The starting design is a 63-residue minibinder that rests two helices against its target, an SDR family oxidoreductase from Pseudomonadota.

Target sequence: MNNLPSSVFSLHGKMILINGIDSSPGRYISEACMQRGATIMHAPHPGQLIHGLVHCVDEPSWQEVADLDVSCLTRVLQANLVQPVMLTQQLLQGSMANKASIVFLLSAARGERGRGAYAASKAGLLGIIRCLALEQAGHGIRVNGISSRLDESVWPDIANTITFLLSDASRWITGINLPVNGGGTV

Starting design: SLSAEELKAHAREYAIAFGVDDFDELDDFYDDYISGELDLSEIEFKERLLEMVMKKIFEKQRS

Predicted complex (target, then binder):
Amino acid sequence: MNNLPSSVFSLHGKMILINGIDSSPGRYISEACMQRGATIMHAPHPGQLIHGLVHCVDEPSWQEVADLDVSCLTRVLQANLVQPVMLTQQLLQGSMANKASIVFLLSAARGERGRGAYAASKAGLLGIIRCLALEQAGHGIRVNGISSRLDESVWPDIANTITFLLSDASRWITGINLPVNGGGTV
Amino acid sequence: SLSAEELKAHAREYAIAFGVDDFDELDDFYDDYISGELDLSEIEFKERLLEMVMKKIFEKQRS
């Protein structure tokens, strides 16, 4: 039997909302959180505070910048940037617990051909993460990101890293983008 | 925010709780950063340090 985490590694008593829960990474994240004692919320509910918010929505895009049109760029930005930011803004209006943790799932796809709109949407999240971490420090709310290749081989490592960032074991960590490369990649 | 030394101590404590017992690579990385041999910002250092620790933990969990 592996060593069990201390109480600071547990998610017991934490209400976790997962934006994108029906996705493949969302299923792995939900399972990992529940295995550590979390309760998964399916929607915000008045009178119930959120202790963890996970954004794992991910709209793909493969078009060179010279071939982009406004509708494609807007769709990608809306799905990957606007939606998670505005959901976060809405929940910060009284639904987030003090000392809550917010995690954004990004990707490691920097500087690839055809990924300009996609990379822009994820780079926008990096800026948001830093600003939110500073703004929410007075409430003890932490804001971090995870960068990884988004395929099934890395979902377990992504999920375990997210549970760490949601847990009290990471209470000193805010405003970072943590790389998770999976399976021995750097 | 935590200093580089404080973060290294917390990251090490976390890894030990999961059975990691080899810190040579992490110690070398820290020494290189503190000496100025690496041209990393503080936030880049924190991100790489935590990546190294998480990788060690995942490897330990698989063995």
């Amino acid at each position: 039997m592996n060593n069990l985490p201390s109480s600071v590694f547990s998610l017991h008593g934490k209400m976790i909302l997962i934006n994108g829960i029906d996705s493949s990474p969302g299923r792995y994240i939900s399972e990992a959180c529940m295995q550590r004692g979390a309760t998964i919320m399916h929607a915000p509910h008045p009178g119930q505070l959120i202790h963890g918010l996970v954004h794992c929505v991910d709209e793909p895009s493969w078009q060179e910048v010279a071939d982009l049109d406004v509708s494609c760029l807007t769709r990608v930005l809306q799905a990957n940037l606007v939606q998670p930011v505005m959901l976060t803004q809405q929940l910060l209006q009284g639904s987030m617990a003090n000392k809550a943790s917010i995690v954004f799932l990004l990707s490691a796809a920097r500087g690839e051909r055809g990924r300009g709109a996609y990379a822009a949407s994820k780079a926008g999240l990096l800026g948001i993460i830093r600003c939110l971490a500073l703004e929410q420090a007075g409430h003890g709310i932490r804001v971090n990101g995870i960068s990884s290749r988004l395929d099934e081989s890395v979902w377990p490592d992504i999920a375990n890293t997210i549970t760490f960032l949601l847990s009290d074991a990471s209470r000193w960590i805010t405003g970072i983008n943590l790389p998770v490369n999976g399976g021995g990649t750097v | 925010s935590l200093s580089a030394e404080e973060l290294k101590a917390h990251a090490r404590e976390y890894a030990i709780a999961f059975g990691v017992d080899d810190f040579d690579e992490l110690d070398d990385f820290y020494d290189d950063y503190i000496s100025g041999e690496l041209d990393l910002s503080e936030i880049e250092f924190k991100e790489r340090l935590l990546e190294m620790v998480m990788k060690k933990i995942f490897e330990k969990q698989r063995s």

On the binder's first helix, Y14, A17 and F18 gather around target F9, while H10 and the nearby loop residue L2 lie against target W172. On its third helix, E47, L50, E51 and M54 meet target I176 and N177, I173, P179 and F164, respectively. Farther along, binder F58 covers target D157 and N160, and binder R62 forms a salt bridge with D157.

All structures and binding changes here are computed predictions, not measurements. Each design is compared with its parent, the best design so far.

## Design 1: position 10

Would changing H to R at position 10 make binding weaker or stronger?

Prediction: Probably neither; it is roughly equal. Arginine lies against target W172 as histidine does, and binder K46 gains contact with target I176. The new positive charge also sits near target R171, which may offset any benefit. The starting design remains the parent.

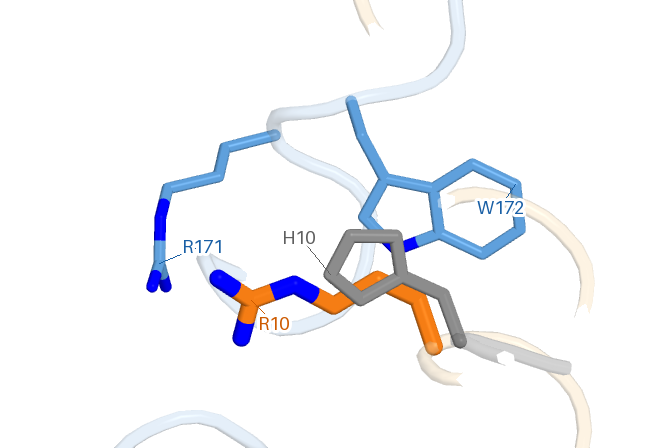
H to R at position 10 near target R171 and W172, with the old side chain gray, the new one orange and target residues blue. In every panel, a dashed line is a polar contact in that particular model; only those that persist from model to model count as bonds in the text.

## Design 2: positions 7, 10 and 18

With L to Y at position 7, H to R at position 10 and F to H at position 18, is the result a stronger or weaker binder?

Prediction: Stronger. In the first helix, leucine 7 has no lasting target contact, whereas tyrosine joins binder R10 against target W172. Binder H18 keeps the contact with target F9. Elsewhere, binder I43 reaches target R130, binder L50 reaches target L178, and binder E51 shifts its hydrogen bond from target N181 to the G182 backbone.

An extra aromatic ring against tryptophan is a plausible gain, and R10 alone is neutral, but the effects of Y7 and H18 cannot be separated. All three substitutions carry forward.

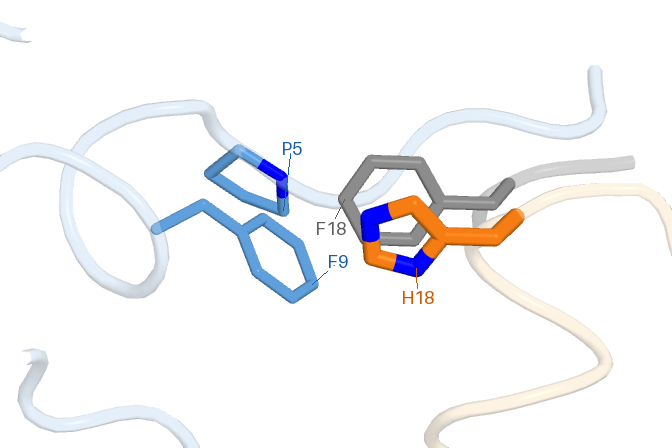
F to H at position 18, beside target P5 and F9.

## Design 3: position 47

With E to D at position 47, does the design retain, exceed or fall short of the parent's binding?

Prediction: It falls far short, with no reliable bound arrangement. The parent's glutamate forms a salt bridge with target R130, rests on I176 and N177, and hydrogen bonds to the N177 backbone. Aspartate has the same charge but is one carbon shorter, so it probably cannot reach these partners together. E47 stays.

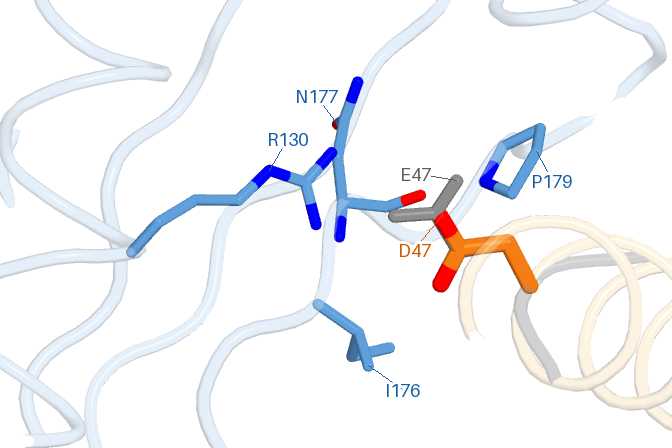
E to D at position 47, overlaid on the parent's pose, with target R130, I176, N177 and P179.

## Design 4: position 14

Does changing Y to W at position 14 do anything to binding?

Prediction: Not really; it is neutral. Tyrosine touches target F9, F164 and A169, while tryptophan keeps only the first two. Binder L50 gains target I176, but binder M54 loses target F164 and binder E51 loses its backbone hydrogen bond. The larger ring seems to rearrange this nonpolar patch without improving it, and the parent stands.

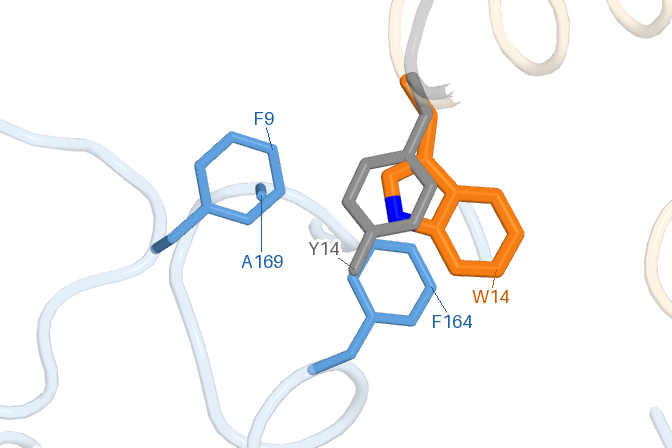
Y to W at position 14, among target F9, F164 and A169.

## Design 5: position 62

Is binding lower or higher after changing R to N at position 62?

Prediction: Much lower, and no dependable pose emerges. Arginine, at the end of the third helix, pairs with target D157. Asparagine is short and uncharged and cannot make that salt bridge, which suggests the pair anchors this end of the interface. R62 is kept.

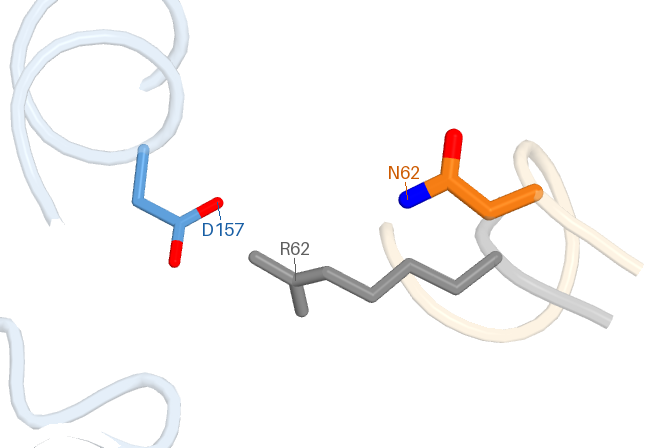
R to N at position 62, with target D157.

## Design 6: positions 50, 51 and 58

Is binding increased, decreased or unchanged by L to M at position 50, E to D at position 51 and F to L at position 58?

Prediction: Greatly decreased, leaving the binder's placement uncertain. In the parent, L50 sits against target W172, I173 and L178; E51 touches target P179 and hydrogen bonds to the G182 backbone; and F58 covers target D157 and N160. Three contact points on one helix change together, so none can be singled out. The set is dropped.

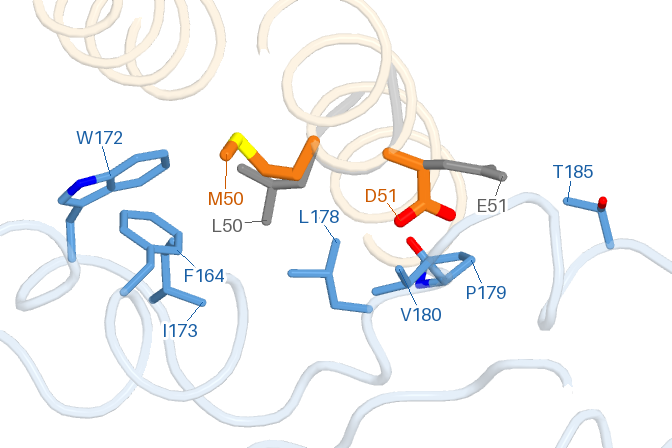
L to M at position 50 and E to D at position 51, overlaid on the parent's pose near target W172, I173, L178 and P179.

## Design 7: positions 16, 17 and 58

Would I to M at position 16, A to L at position 17 and F to L at position 58 make binding weaker or stronger?

Prediction: Weaker, most likely. Neither residue at position 16 holds a target contact. Alanine 17 touches target L4 and F9, but leucine keeps only F9. Leucine 58 keeps target D157 and loses N160. Binder L50 and M54 gain target I176 and L178, respectively, while binder E51 loses its hydrogen bond. The lost contacts may outweigh the new ones, though no single substitution is isolated. The parent is unchanged.

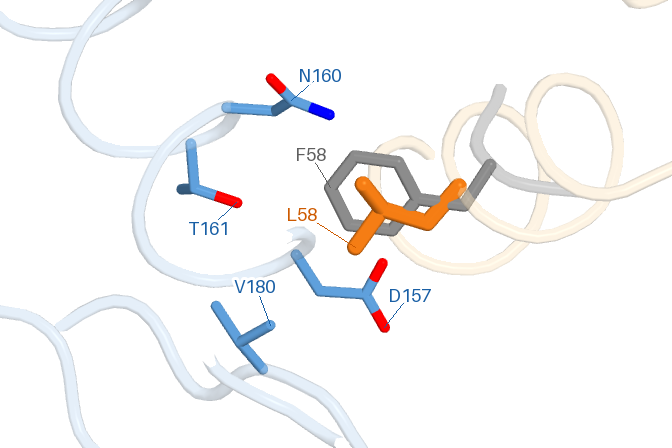
F to L at position 58, near target D157, N160 and T161.

## Design 8: positions 14 and 55

With Y to I at position 14 and K to R at position 55, would you call the result a stronger or weaker binder?

Prediction: Stronger. Isoleucine keeps only target A169 of tyrosine's three partners, and neither residue at position 55 steadily touches the target. Binder M54 gains target F9 and loses T161, while binder A17 loses target F9 and binder L50 loses target W172. These contacts do not explain the gain, and either substitution could be responsible. Both enter the new parent.

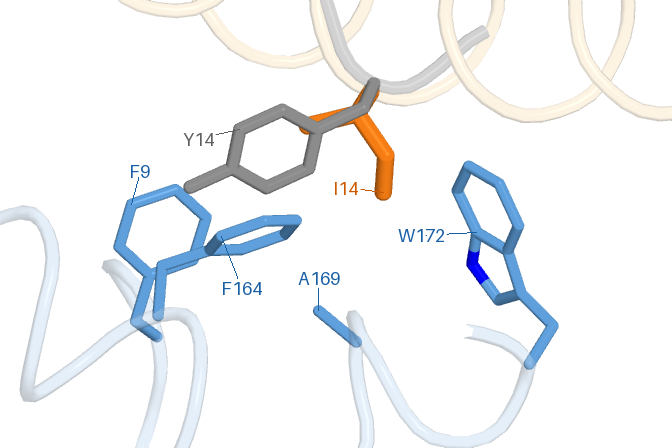
Y to I at position 14, with target F9, F164, A169 and W172.

## Design 9: positions 18 and 52

After H to F at position 18 and M to K at position 52, does the design retain, exceed or fall short of the parent's binding?

Prediction: It retains it. Histidine touches target V8 and F9; phenylalanine touches L4, P5 and F9. Position 52 stays clear of the target, and binder M54 loses target F9. Either ring appears able to serve at position 18. Neither substitution is adopted.

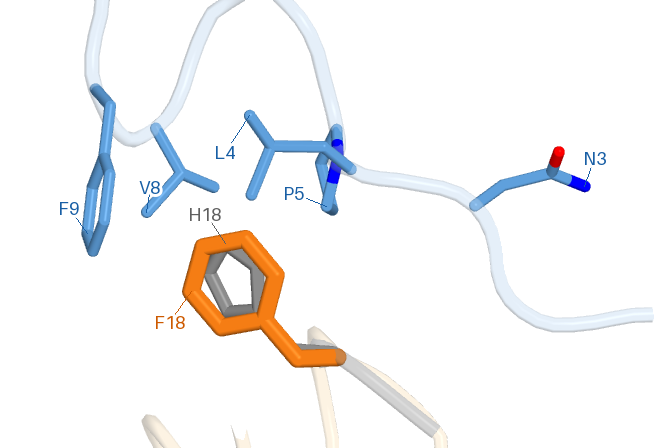
H to F at position 18, beside target L4, P5, V8 and F9.

## Design 10: position 58

Does changing F to N at position 58 have any effect on binding?

Prediction: Yes, it strengthens it. Phenylalanine lies on target D157, N160 and T161, a polar patch to which its ring offers no conventional hydrogen bond. Asparagine keeps the D157 contact and hydrogen bonds to N160. Binder Q61 now also hydrogen bonds to target N160, and binder M54 picks up target T161. The likely lesson is that matching polar groups is worth more here than covering them. N58 carries forward.

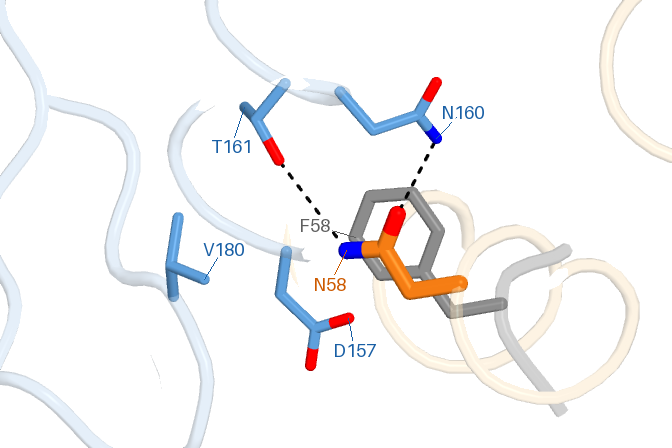
F to N at position 58, facing target D157, N160 and T161.

## Design 11: position 51

Is binding lower or higher after changing E to Q at position 51?

Prediction: Neither; it is essentially the same. Glutamine rests on target P179 as glutamate does, and binder L50 regains target W172. The two side chains have similar length and shape, so the negative charge appears dispensable. The parent keeps E51.

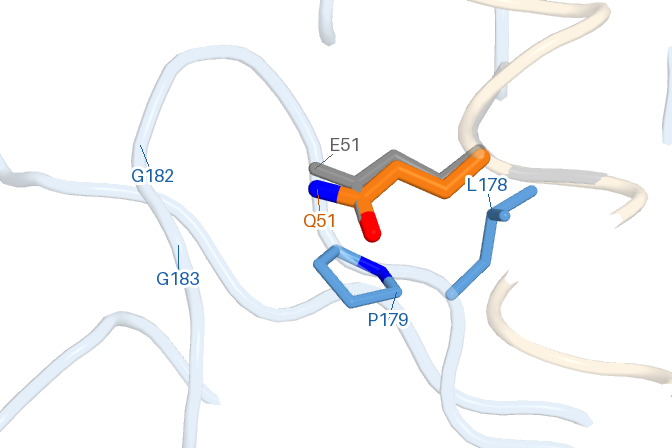
E to Q at position 51, near target L178, P179 and G182.

## Design 12: position 20

Does V to I at position 20 leave binding increased, decreased or unchanged?

Prediction: Increased. Neither side chain in this binder loop makes a lasting target contact, so the contacts offer no explanation. The extra carbon might improve packing within the binder, but that is conjecture. I20 joins the parent.

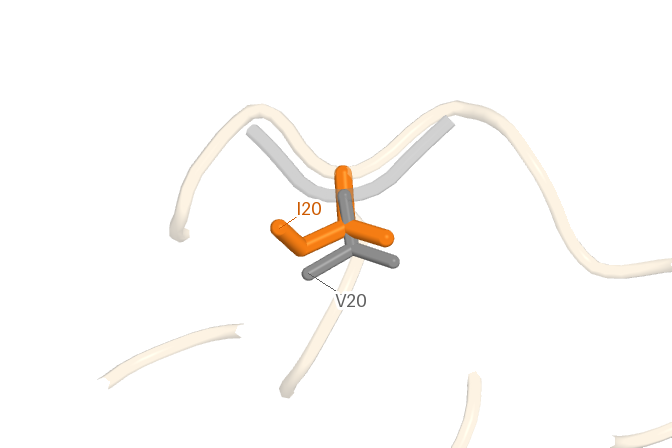
V to I at position 20, with no target residue close enough to be drawn.

## Design 13: position 51

Would changing E to I at position 51 make binding weaker or stronger?

Prediction: Much weaker, most likely. Isoleucine keeps target P179 and adds V180. Binder L50 gains target L178, while binder R10 comes close to the like charge of target R171. Since glutamine is tolerated, lost charge is an unlikely cause. A branched, nonpolar side chain may fit poorly beside the backbone of this target loop, despite touching more of it. The substitution is discarded.

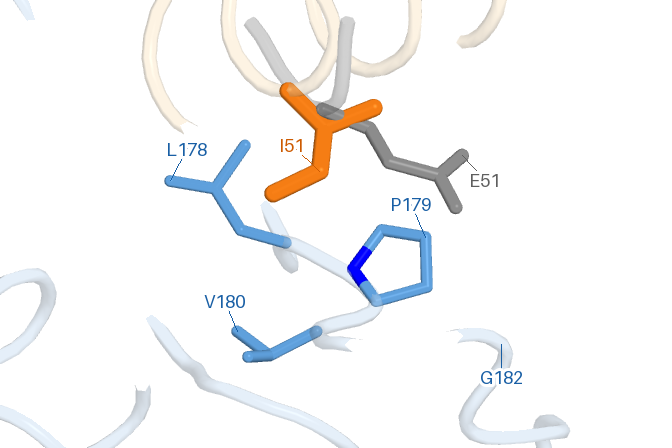
E to I at position 51, beside target P179, V180 and G182.

## Design 14: positions 2, 17 and 58

With L to I at position 2, A to P at position 17 and N to A at position 58, is the result a stronger or weaker binder?

Prediction: Far weaker, with no trustworthy pose. In the parent, L2 touches target W172, A17 touches target F9, and N58 touches target D157 and hydrogen bonds to N160. Proline could distort the first helix, and alanine cannot make that hydrogen bond, but the substitutions are not tested separately. None is kept.

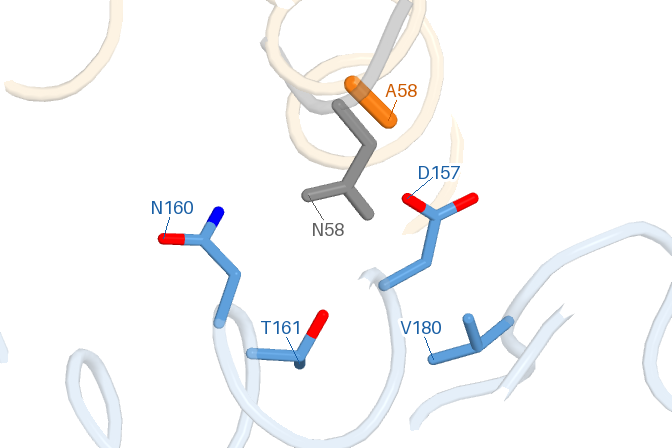
N to A at position 58, overlaid on the parent's pose, with target D157, N160 and T161.

## Design 15: positions 2 and 50

After L to A at position 2 and L to V at position 50, does the design retain, exceed or fall short of the parent's binding?

Prediction: It falls far short. Alanine 2 gives up leucine's contact with target W172. Valine 50 keeps target W172 and I173 and adds F164 and L178. Binder K46 now touches target W172 and hydrogen bonds to its backbone, while binder E13 loses target L4. Shortening both leucines may shift the binder into a poorer fit, though either substitution could dominate. The parent stands.

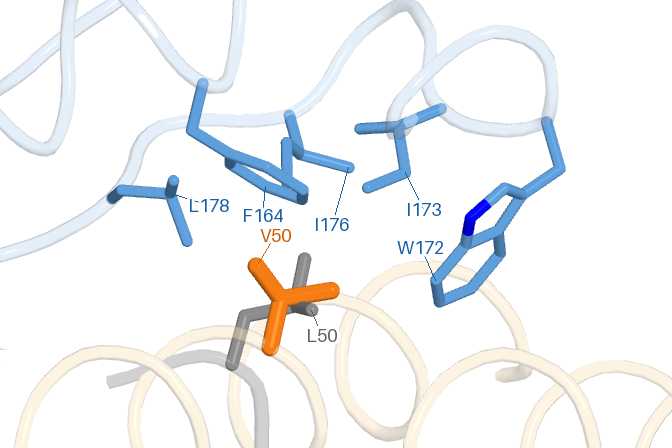
L to V at position 50, among target F164, W172, I173 and L178.

## What this target wants

The best design is design 12, with a confidently modelled interface and far stronger predicted binding than the start. It carries Y7, R10, I14, H18, I20, R55 and N58.

Final design: SLSAEEYKARAREIAIAHGIDDFDELDDFYDDYISGELDLSEIEFKERLLEMVMRKINEKQRS

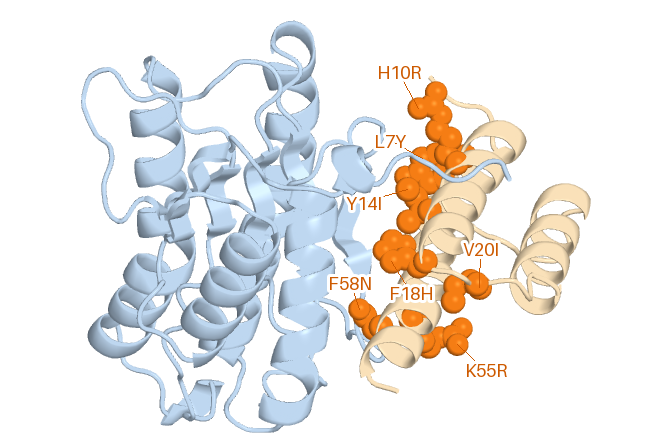
The final complex, with the target pale blue, the binder pale orange and side chains that differ from the start as orange spheres.

The predictions favor a nonpolar center held between two polar anchors. At one end, binder E47 has the length and charge to reach target R130 and the N177 backbone. At the other, binder R62 pairs with target D157, while binder N58 and Q61 hydrogen bond to target N160.

Between them, binder L2, Y7, R10 and L50 surround target W172. Binder I14, A17 and H18 meet target F9, with I14 also touching F164 and A169 in the final model, and binder M54 lies on target T161 and F164. Position 14 accepts varied bulky side chains, position 18 appears to take either ring tried, and position 51 suits a long polar residue, charged or not. I20 helps without an evident contact.

The predictions argue against shortening E47, replacing R62 with a short neutral residue, putting isoleucine at position 51 or returning to phenylalanine at position 58. Changes to L2, A17 and L50 also fare poorly, although only in combinations. Extra contacts alone are no sign of better predicted binding.